# Tuning a minibinder against a phage Holliday junction resolvase

The target is a phage Holliday junction resolvase.

Target sequence: MKFEFILSNTKRKKEMLNANDRMNWAQKAKITAYLRHIAFLKVSEGKYTTHTKKHPCGLLVTIYAPTKRRMDPPNFYPTVKALIDGMTDAGIWTDDNHEVIKFMTFEYGGLSGLKDKYRIEIEVKEVHE

Starting binder sequence: NEEVEFLEDLLRRALERNQGLLNQVLAIDFANASEDDRKFARIVLGLFKDIKEYFGKRIKEAQ

Computed backbone of the complex, before any changes:
């Protein structure tokens, strides 16, 4: 299962959190709530079997950037965390802990192909026992 | 019904995970609230509404 999020990170339309951001509490809370909500809606559109401790999963996170500038994918973990929280709210897994989500990888996927937009792909992988 | 009980647990957990955002909304002094504070409140309340409606539908369908 793969979910795609297209997000702006410009001064005029800031939809992302960055580990190095210095923003006030209210702006951070607003972006967090937005990300949780859109992720909840994206997951709730489809049908799936809920992942549990008995049926765990792994996550592959791929980040595509709007420019060729050097990018550090871990700096976008706060954005990804908020998206995962929203996916959790929709019940795609019972918990977002290590018993249910066995691993998470971050990688740079190249250019987004979109002006001023990031593309974040979160793929849910089956884990074999 | 085990499916209903499972869905009710998922709903409860989702609401609990978002309690911090709701507490921030409840702390807003709306007499002096900025437009950004009002937009934040609408987003959070909309999220709670959508979560309740989604699981409410799933629970009804499982009964």
């Amino acid at each position: 299962m793969k979910f795609e999020f297209i997000l702006s990170n410009t001064k005029r339309k800031k939809e992302m959190l960055n580990a190095n951001d210095r923003m006030n509490w209210a702006q951070k809370a607003k972006i967090t709530a937005y990300l949780r909500h859109i992720a909840f809606l994206k997951v709730s559109e489809g049908k799936y079997t809920t992942h549990t401790k008995k049926h765990p999963c792994g996550l592959l996170v791929t980040i595509y950037a709007p420019t060729k500038r050097r990018m550090d994918p871990p700096n976008f973990y706060p954005t990804v965390k908020a998206l995962i929280d929203g996916m959790t709210d929709a019940g795609i897994w019972t918990d977002d802990n290590h018993e249910v989500i066995k691993f998470m990888t971050f990688e740079y996927g190249g250019l987004s192909g979109l002006k001023d937009k990031y593309r974040i792909e979160i793929e849910v992988k089956e884990v074999h026992e | 019904n085990e499916e209903v009980e499972f869905l009710e647990d998922l709903l409860r957990r989702a609401l609990e995970r978002n309690q911090g955002l709701l507490n921030q909304v409840l702390a807003i002094d709306f007499a002096n609230a900025s437009e950004d504070d009002r937009k934040f409140a609408r987003i959070v309340l909309g999220l709670f509404k959508d979560i309740k409606e989604y699981f409410g539908k799933r629970i009804k369908e499982a009964q």

All structures and binding effects described here are computed predictions, not measurements.

## Binder side chains near target H37, F40 and D89

Is binding diminished in the mutant with I to E at position 51?

Result: Yes, predicted binding is greatly diminished, so the starting design remains the current lead. Binder I51, in helix 2, rests against target F40 and D89. The mutant cannot be placed reliably on the target, plausibly because glutamate brings a negative charge next to an aromatic ring and another acid.

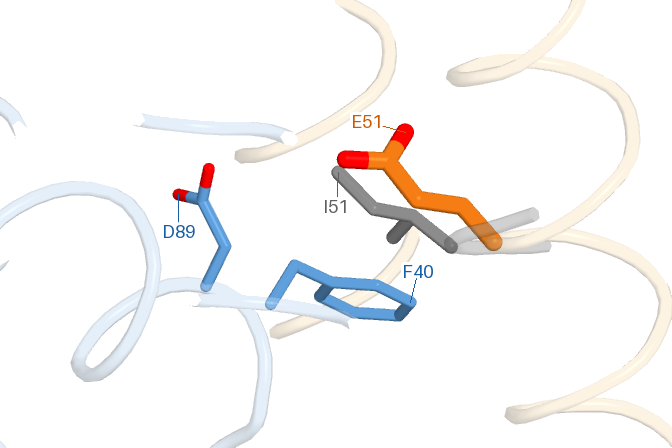
I to E at position 51 beside target F40 and D89, with the old side chain gray, the new one orange and target residues blue. In every panel, a dashed line is a polar contact in that particular model; only those that persist from model to model count as bonds in the text.

If R to G at position 17 and D to V at position 50 were adopted together, would they be worth keeping?

Result: No, modelled binding declines sharply. Binder R17 forms a salt bridge with target D89 and a hydrogen bond to the backbone of target T88, while binder D50 hydrogen-bonds to target H37. Neither new side chain can make such bonds. No dependable bound structure emerges, and we cannot divide the blame between the edits.

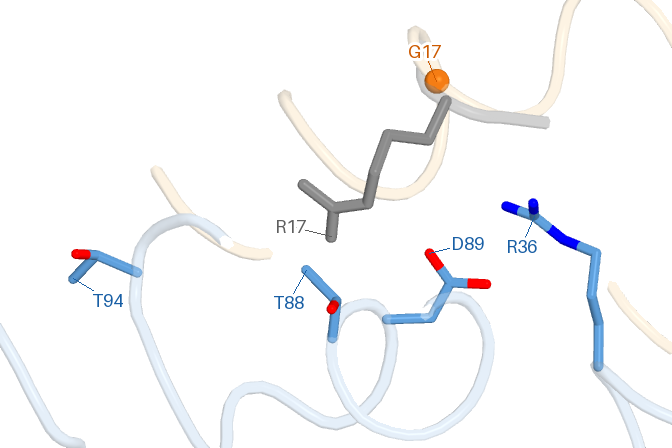
R to G at position 17, overlaid on the earlier design's pose, with target R36, T88, D89 and T94.

Suppose D to M at position 50 is introduced alone. What happens to binding?

Result: It is predicted to weaken greatly. Methionine lies against target H37, F40 and L41 but gives up the hydrogen bond to H37. That polar link appears to be worth more than the added hydrophobic contact.

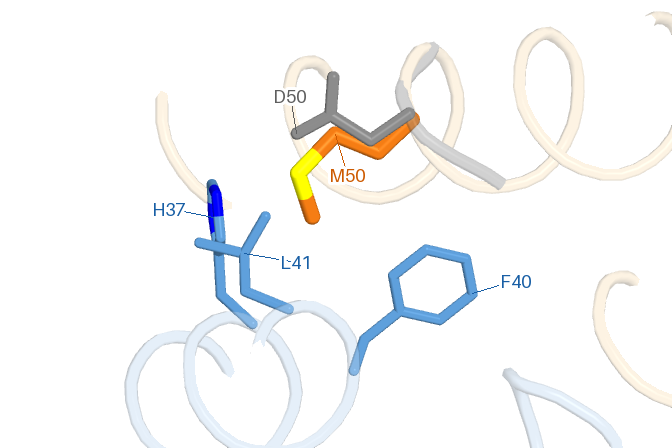
D to M at position 50, with target H37, F40 and L41.

## Along the target helix from W25 to S44, and the nearby loops

Should we expect Q to L at position 24 to leave binding intact, or change it?

Result: Expect it to stay about the same. Binder Q24, in helix 1, only grazes target A29. Leucine settles against target W25, while binder Y54 loses its hydrogen bond to target Y48. The changes may offset each other, and the edit is not carried forward.

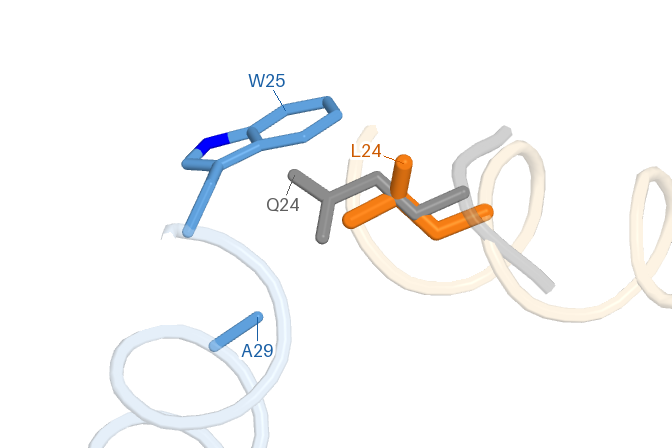
Q to L at position 24, with target W25 and A29.

We are deciding whether to order the mutant with Y to W at position 54. Does it bind better or worse than the current lead?

Result: Much worse; computed binding drops steeply. Binder Y54 touches target F40, S44 and A90 and hydrogen-bonds to target Y48. Tryptophan keeps the first two contacts but bonds to the backbone of A90 instead of to Y48. The site probably suits tyrosine's size and hydroxyl better than a bulky double ring.

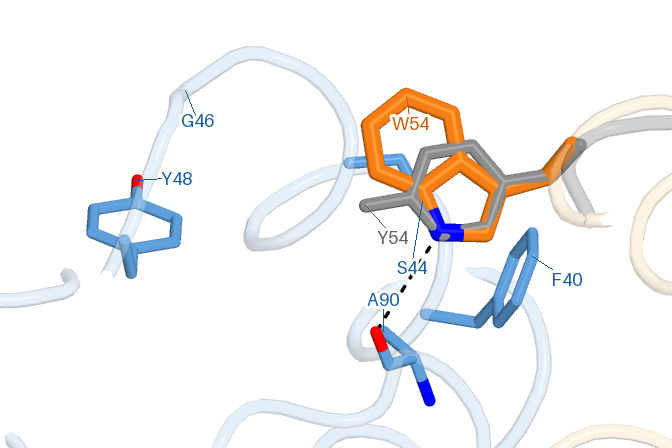
Y to W at position 54, with target F40, S44, Y48 and A90.

Does L to W at position 47 diminish binding?

Result: Yes, severely, according to the prediction. Binder L47 sits against target H37 and F40, whereas tryptophan meets target A33, R36 and H37. Elsewhere, binder L10 leaves target T94, binder I51 leaves target D89, and binder D36 loses its salt bridge to target K30. Such scattered losses suggest that the large ring shifts the whole binder.

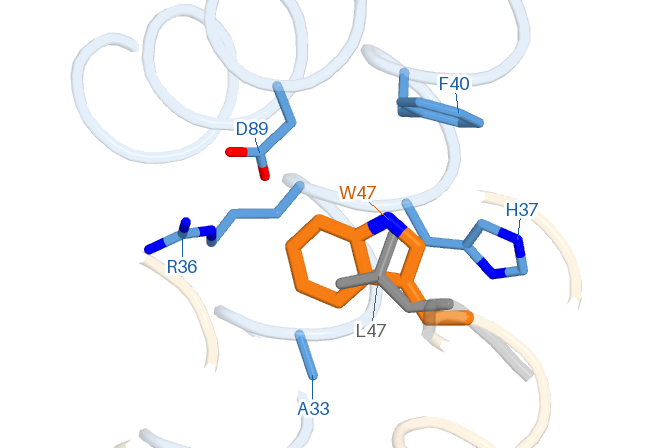
L to W at position 47, with target A33, R36, H37 and F40.

Would L to S at position 10 be worth keeping for binding purposes?

Result: No, predicted binding declines. Binder L10 covers T94 in a target loop, but the small, polar serine finds no lasting partner. Binder F40 also loses target A33, though binder D50 gains target L41. Leucine's nonpolar reach seems useful here.

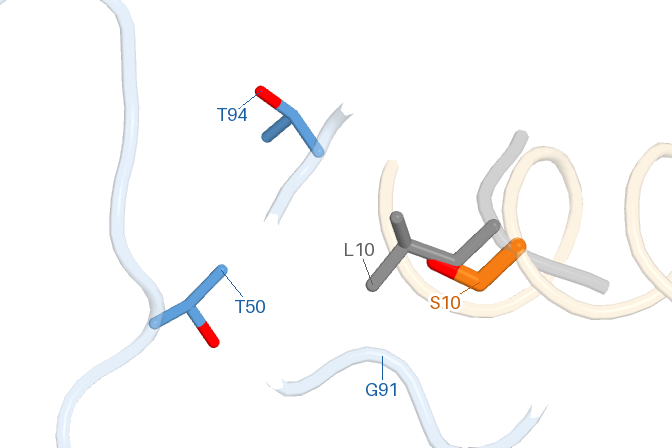
L to S at position 10, with target T50, G91 and T94.

Suppose we introduce N to Y at position 18 and F to Y at position 40. What happens to binding?

Result: It is expected to weaken. Binder N18 hydrogen-bonds to target R36 and D89, while tyrosine there makes no consistent contact. Binder Y40 keeps phenylalanine's contacts with target A29, K30 and A33 and adds W25. The lost asparagine bonds are a likely cause, but neither edit is tested alone, and binder Y54 also loses its bond to target Y48.

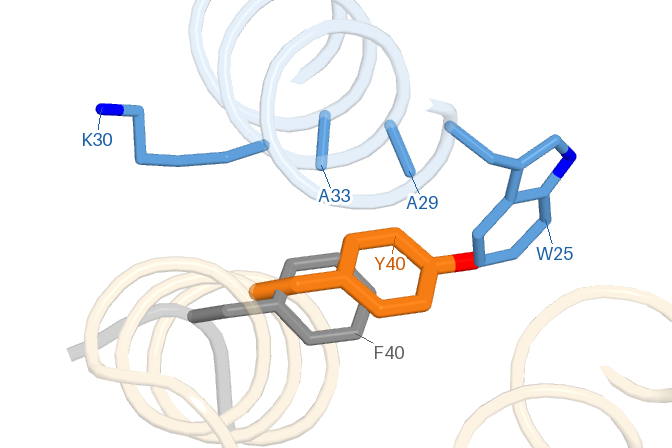
F to Y at position 40, with target W25, A29, K30 and A33.

Should we expect Q to N at position 24 to leave binding intact, or change it?

Result: Change it, for the worse, in the prediction. A faint contact with target A29 becomes a faint one with target W25, and binder L21 comes away from target A33. That indirect loss may matter, since the contacts at position 24 itself explain little.

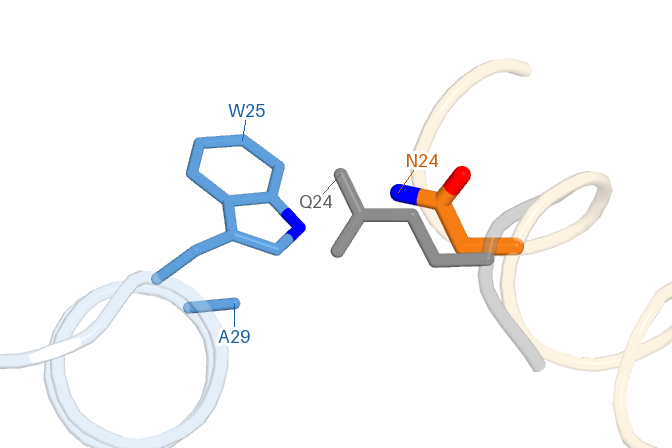
Q to N at position 24, with target W25 and A29.

## Around target A90 and K30

If we order the mutant with F to Y at position 55, does it bind better or worse than the current lead?

Result: Better; modelled binding improves, and this mutant becomes the current lead. Binder F55 leans on target A90. Tyrosine hydrogen-bonds to the backbone of target D89 and G91, and neighbouring binder Y54 gains a bond to the backbone of A90. Where a helix gives way to a loop, as the target's does here, backbone groups often lack partners, which may explain the value of the hydroxyl.

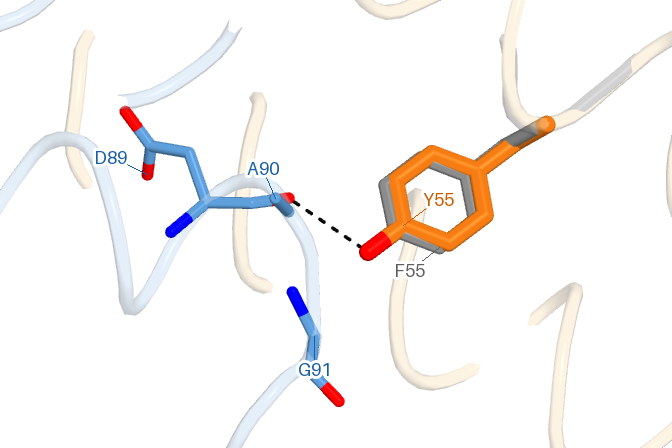
F to Y at position 55, with target D89, A90 and G91.

Is binding diminished in the mutant with A to Y at position 14 and F to I at position 40?

Result: Yes, predicted binding is far weaker. In the current lead, binder A14 sits against target D89, and binder F40 spans target A29, K30 and A33. Tyrosine might crowd the first site and isoleucine underfill the second, but the mutant's placement is too uncertain to confirm either idea.

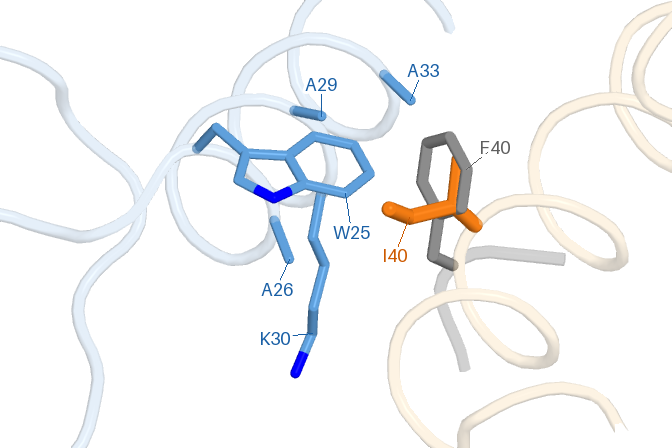
F to I at position 40, with target W25, A29, K30 and A33.

If K to E at position 39 were adopted, would it be worth keeping?

Result: Yes, computed binding improves, and E39 joins Y55 in the current lead. Both lysine and glutamate at this helix 2 position touch target K30, and no new salt bridge appears, so the contacts alone do not explain the gain. A reasonable inference is that a negative charge suits the neighbourhood of a target lysine better than another positive one.

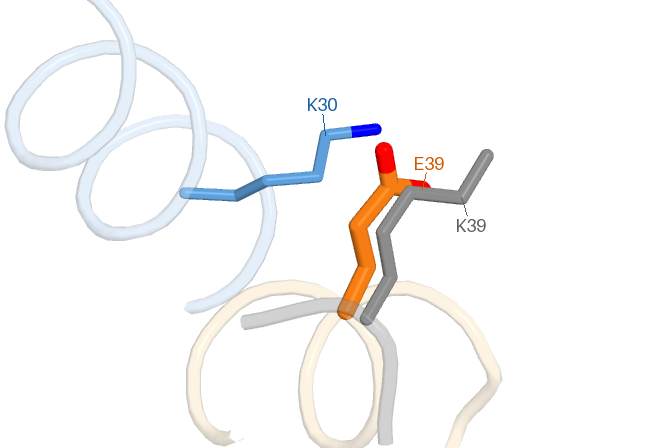
K to E at position 39, with target K30.

Suppose Y to G at position 54 is introduced. What becomes of binding?

Result: It is predicted to weaken. Glycine gives up the ring's contacts with target F40, S44 and A90, along with the hydrogen bonds to target Y48 and the A90 backbone. Binder R58 picks up a bond to that backbone, apparently too little to compensate. Glycine may also loosen the helix.

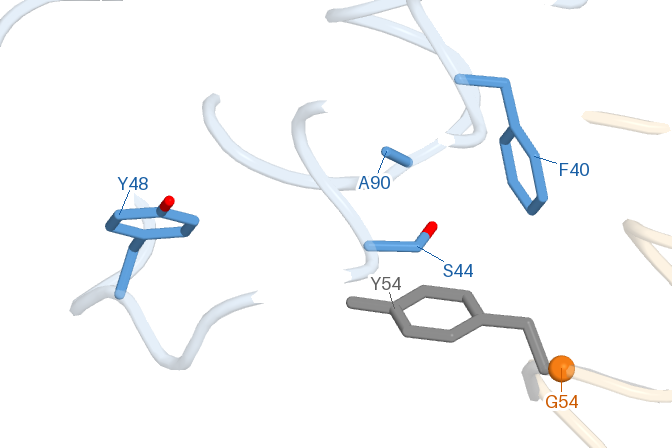
Y to G at position 54, with target F40, S44, Y48 and A90.

## The target's W25 to H37 face and the acidic patch by T88

Should we expect D to L at position 37, with L to P at position 47, to leave binding intact?

Result: No, expect a large change for the worse. Binder D37 only brushes target A26, while leucine there contacts both target W25 and A26. Binder L47 touches target R36, H37 and F40 in the current lead, but proline retains only H37, and binder N18 loses its bond to target R36. Proline tends to disrupt helices and is the likelier culprit, though the edits are not separated.

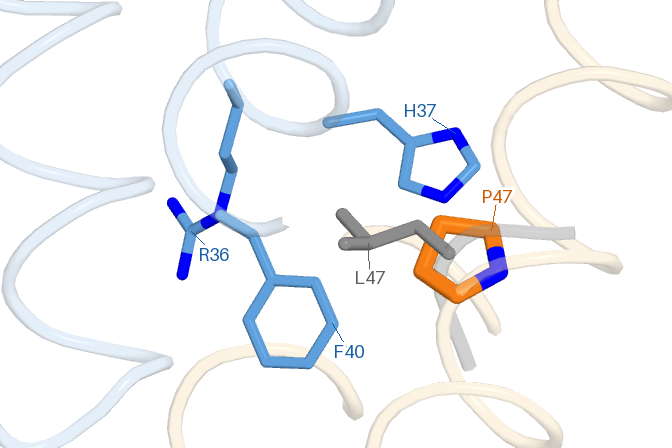
L to P at position 47, with target R36, H37 and F40.

We are considering the mutant with R to L at position 17. Does it bind better or worse than the current lead?

Result: Worse; predicted binding drops. Leucine merely skims target R36, T88 and D89, without arginine's salt bridge to D89 or its hydrogen bond to the T88 backbone. Removing a positive charge from beside target R36 seemingly does not repay those losses.

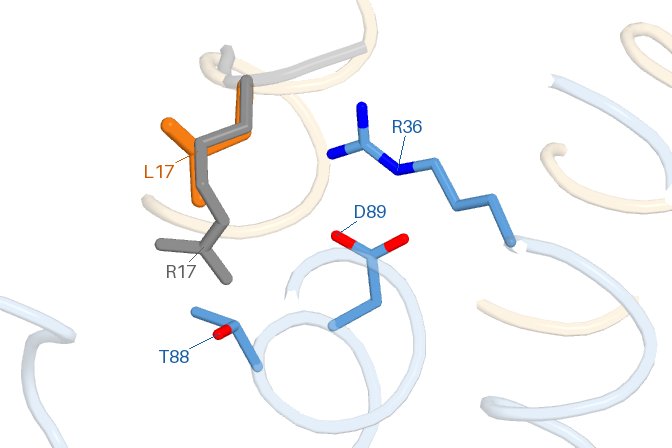
R to L at position 17, with target R36, T88 and D89.

Is binding diminished by I to F at position 43?

Result: No, modelled binding is about the same, and the current lead keeps I43. Both side chains contact target A33 and Y34, with phenylalanine trading target H37 for K30. This surface appears to accept either hydrophobic shape.

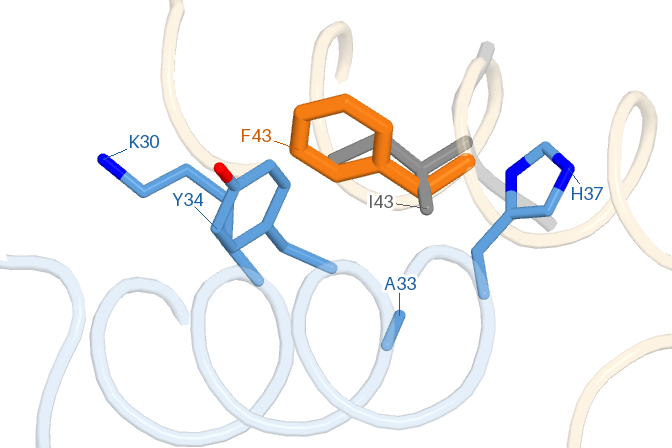
I to F at position 43, with target K30, A33, Y34 and H37.

Would R to K at position 17 be worth adopting?

Result: Not especially; predicted binding barely changes, so R17 stays. Lysine still lies against target T88, loses the bond to its backbone, and forms a salt bridge with target D95 instead of D89. Set beside the leucine mutant, this suggests that what matters is a positive charge able to reach one of the target's acids.

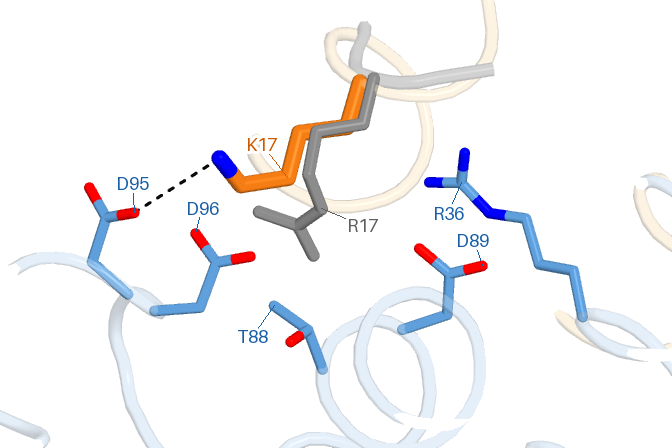
R to K at position 17, with target R36, T88, D89 and D95.

Suppose we introduce L to M at position 21 and D to E at position 37. What happens to binding?

Result: It is predicted to improve, and both edits enter the current lead. Binder L21 has only a glancing contact with target R36, whereas methionine rests on target A33. Binder D37 hardly reaches target A26, whereas glutamate lies against target W25, which binder F40 now touches too. Longer, flexible side chains may close small gaps, but neither edit can be credited alone.

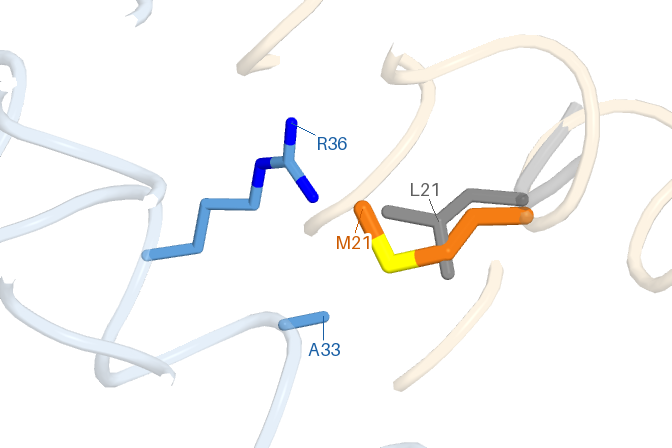
L to M at position 21, with target A33 and R36.

Should we expect F to L at position 6, with A to L at position 14, to leave binding intact, or change it?

Result: Change it, with predicted binding far worse. Binder F6 covers target T50 and T94, and leucine holds on to neither. Binder L14 adds target T88 to alanine's contact with D89. Meanwhile, binder R17 leaves its bonds with target T88 and D89 for salt bridges with target D85 and D96, coming close to the positive target K81, and binder R13 loses its bridge to target D95. Crowding at position 14 and the missing ring at position 6 could each contribute.

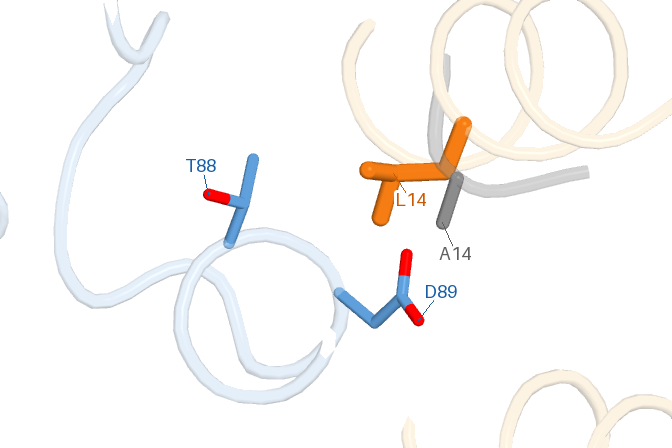
A to L at position 14, with target T88 and D89.

## The whole interface

The best design overall carries L to M at position 21, D to E at position 37, K to E at position 39 and F to Y at position 55. It is predicted to bind far better than the start, and its interface is modelled with confidence.

Final binder sequence: NEEVEFLEDLLRRALERNQGMLNQVLAIDFANASEDEREFARIVLGLFKDIKEYYGKRIKEAQ

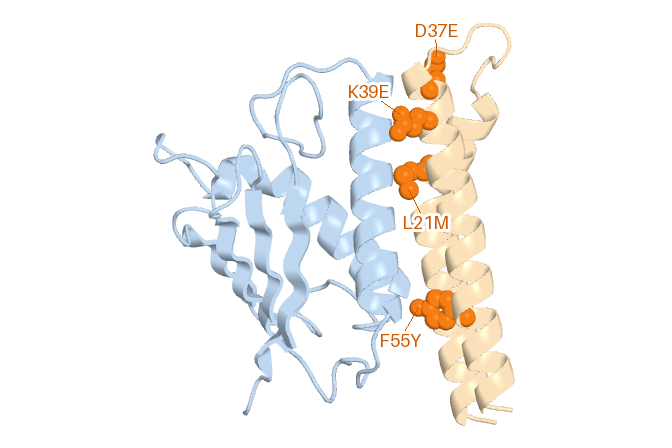
The final complex, with the target pale blue, the binder pale orange and side chains that differ from the start as orange spheres.

What does this target want from a binder? On binder helix 1, the predictions favor hydrophobic F6 and L10 over target T94, a small A14, and polar partners for the target's charged groups: R13 for target D95, arginine or lysine at position 17 for the acidic patch, and N18 for target R36 and D89. The evidence for positions 6, 14 and 18 comes from paired edits, and for position 13 from contacts alone.

On binder helix 2, they favor a hydrophobic stripe of F40, I43, L47 and I51, with phenylalanine also tolerated at position 43. Beside it, they favor D50 bonding to target H37, glutamate at position 39 near target K30, and tyrosines at positions 54 and 55 bonding to target Y48 and the target backbone from D89 to G91. Binder M21 and E37 are favored as a pair, reaching target A33 and W25.

The predictions argue against an acid at position 51, tryptophan at 47 or 54, a nonpolar replacement at 17 or 50, shortening the side chain at 10, 24 or 54, and probably proline within helix 2. Extra contact alone is a poor guide: the edits they favor keep the existing polar bonds while adding a hydroxyl, a complementary charge or a little reach.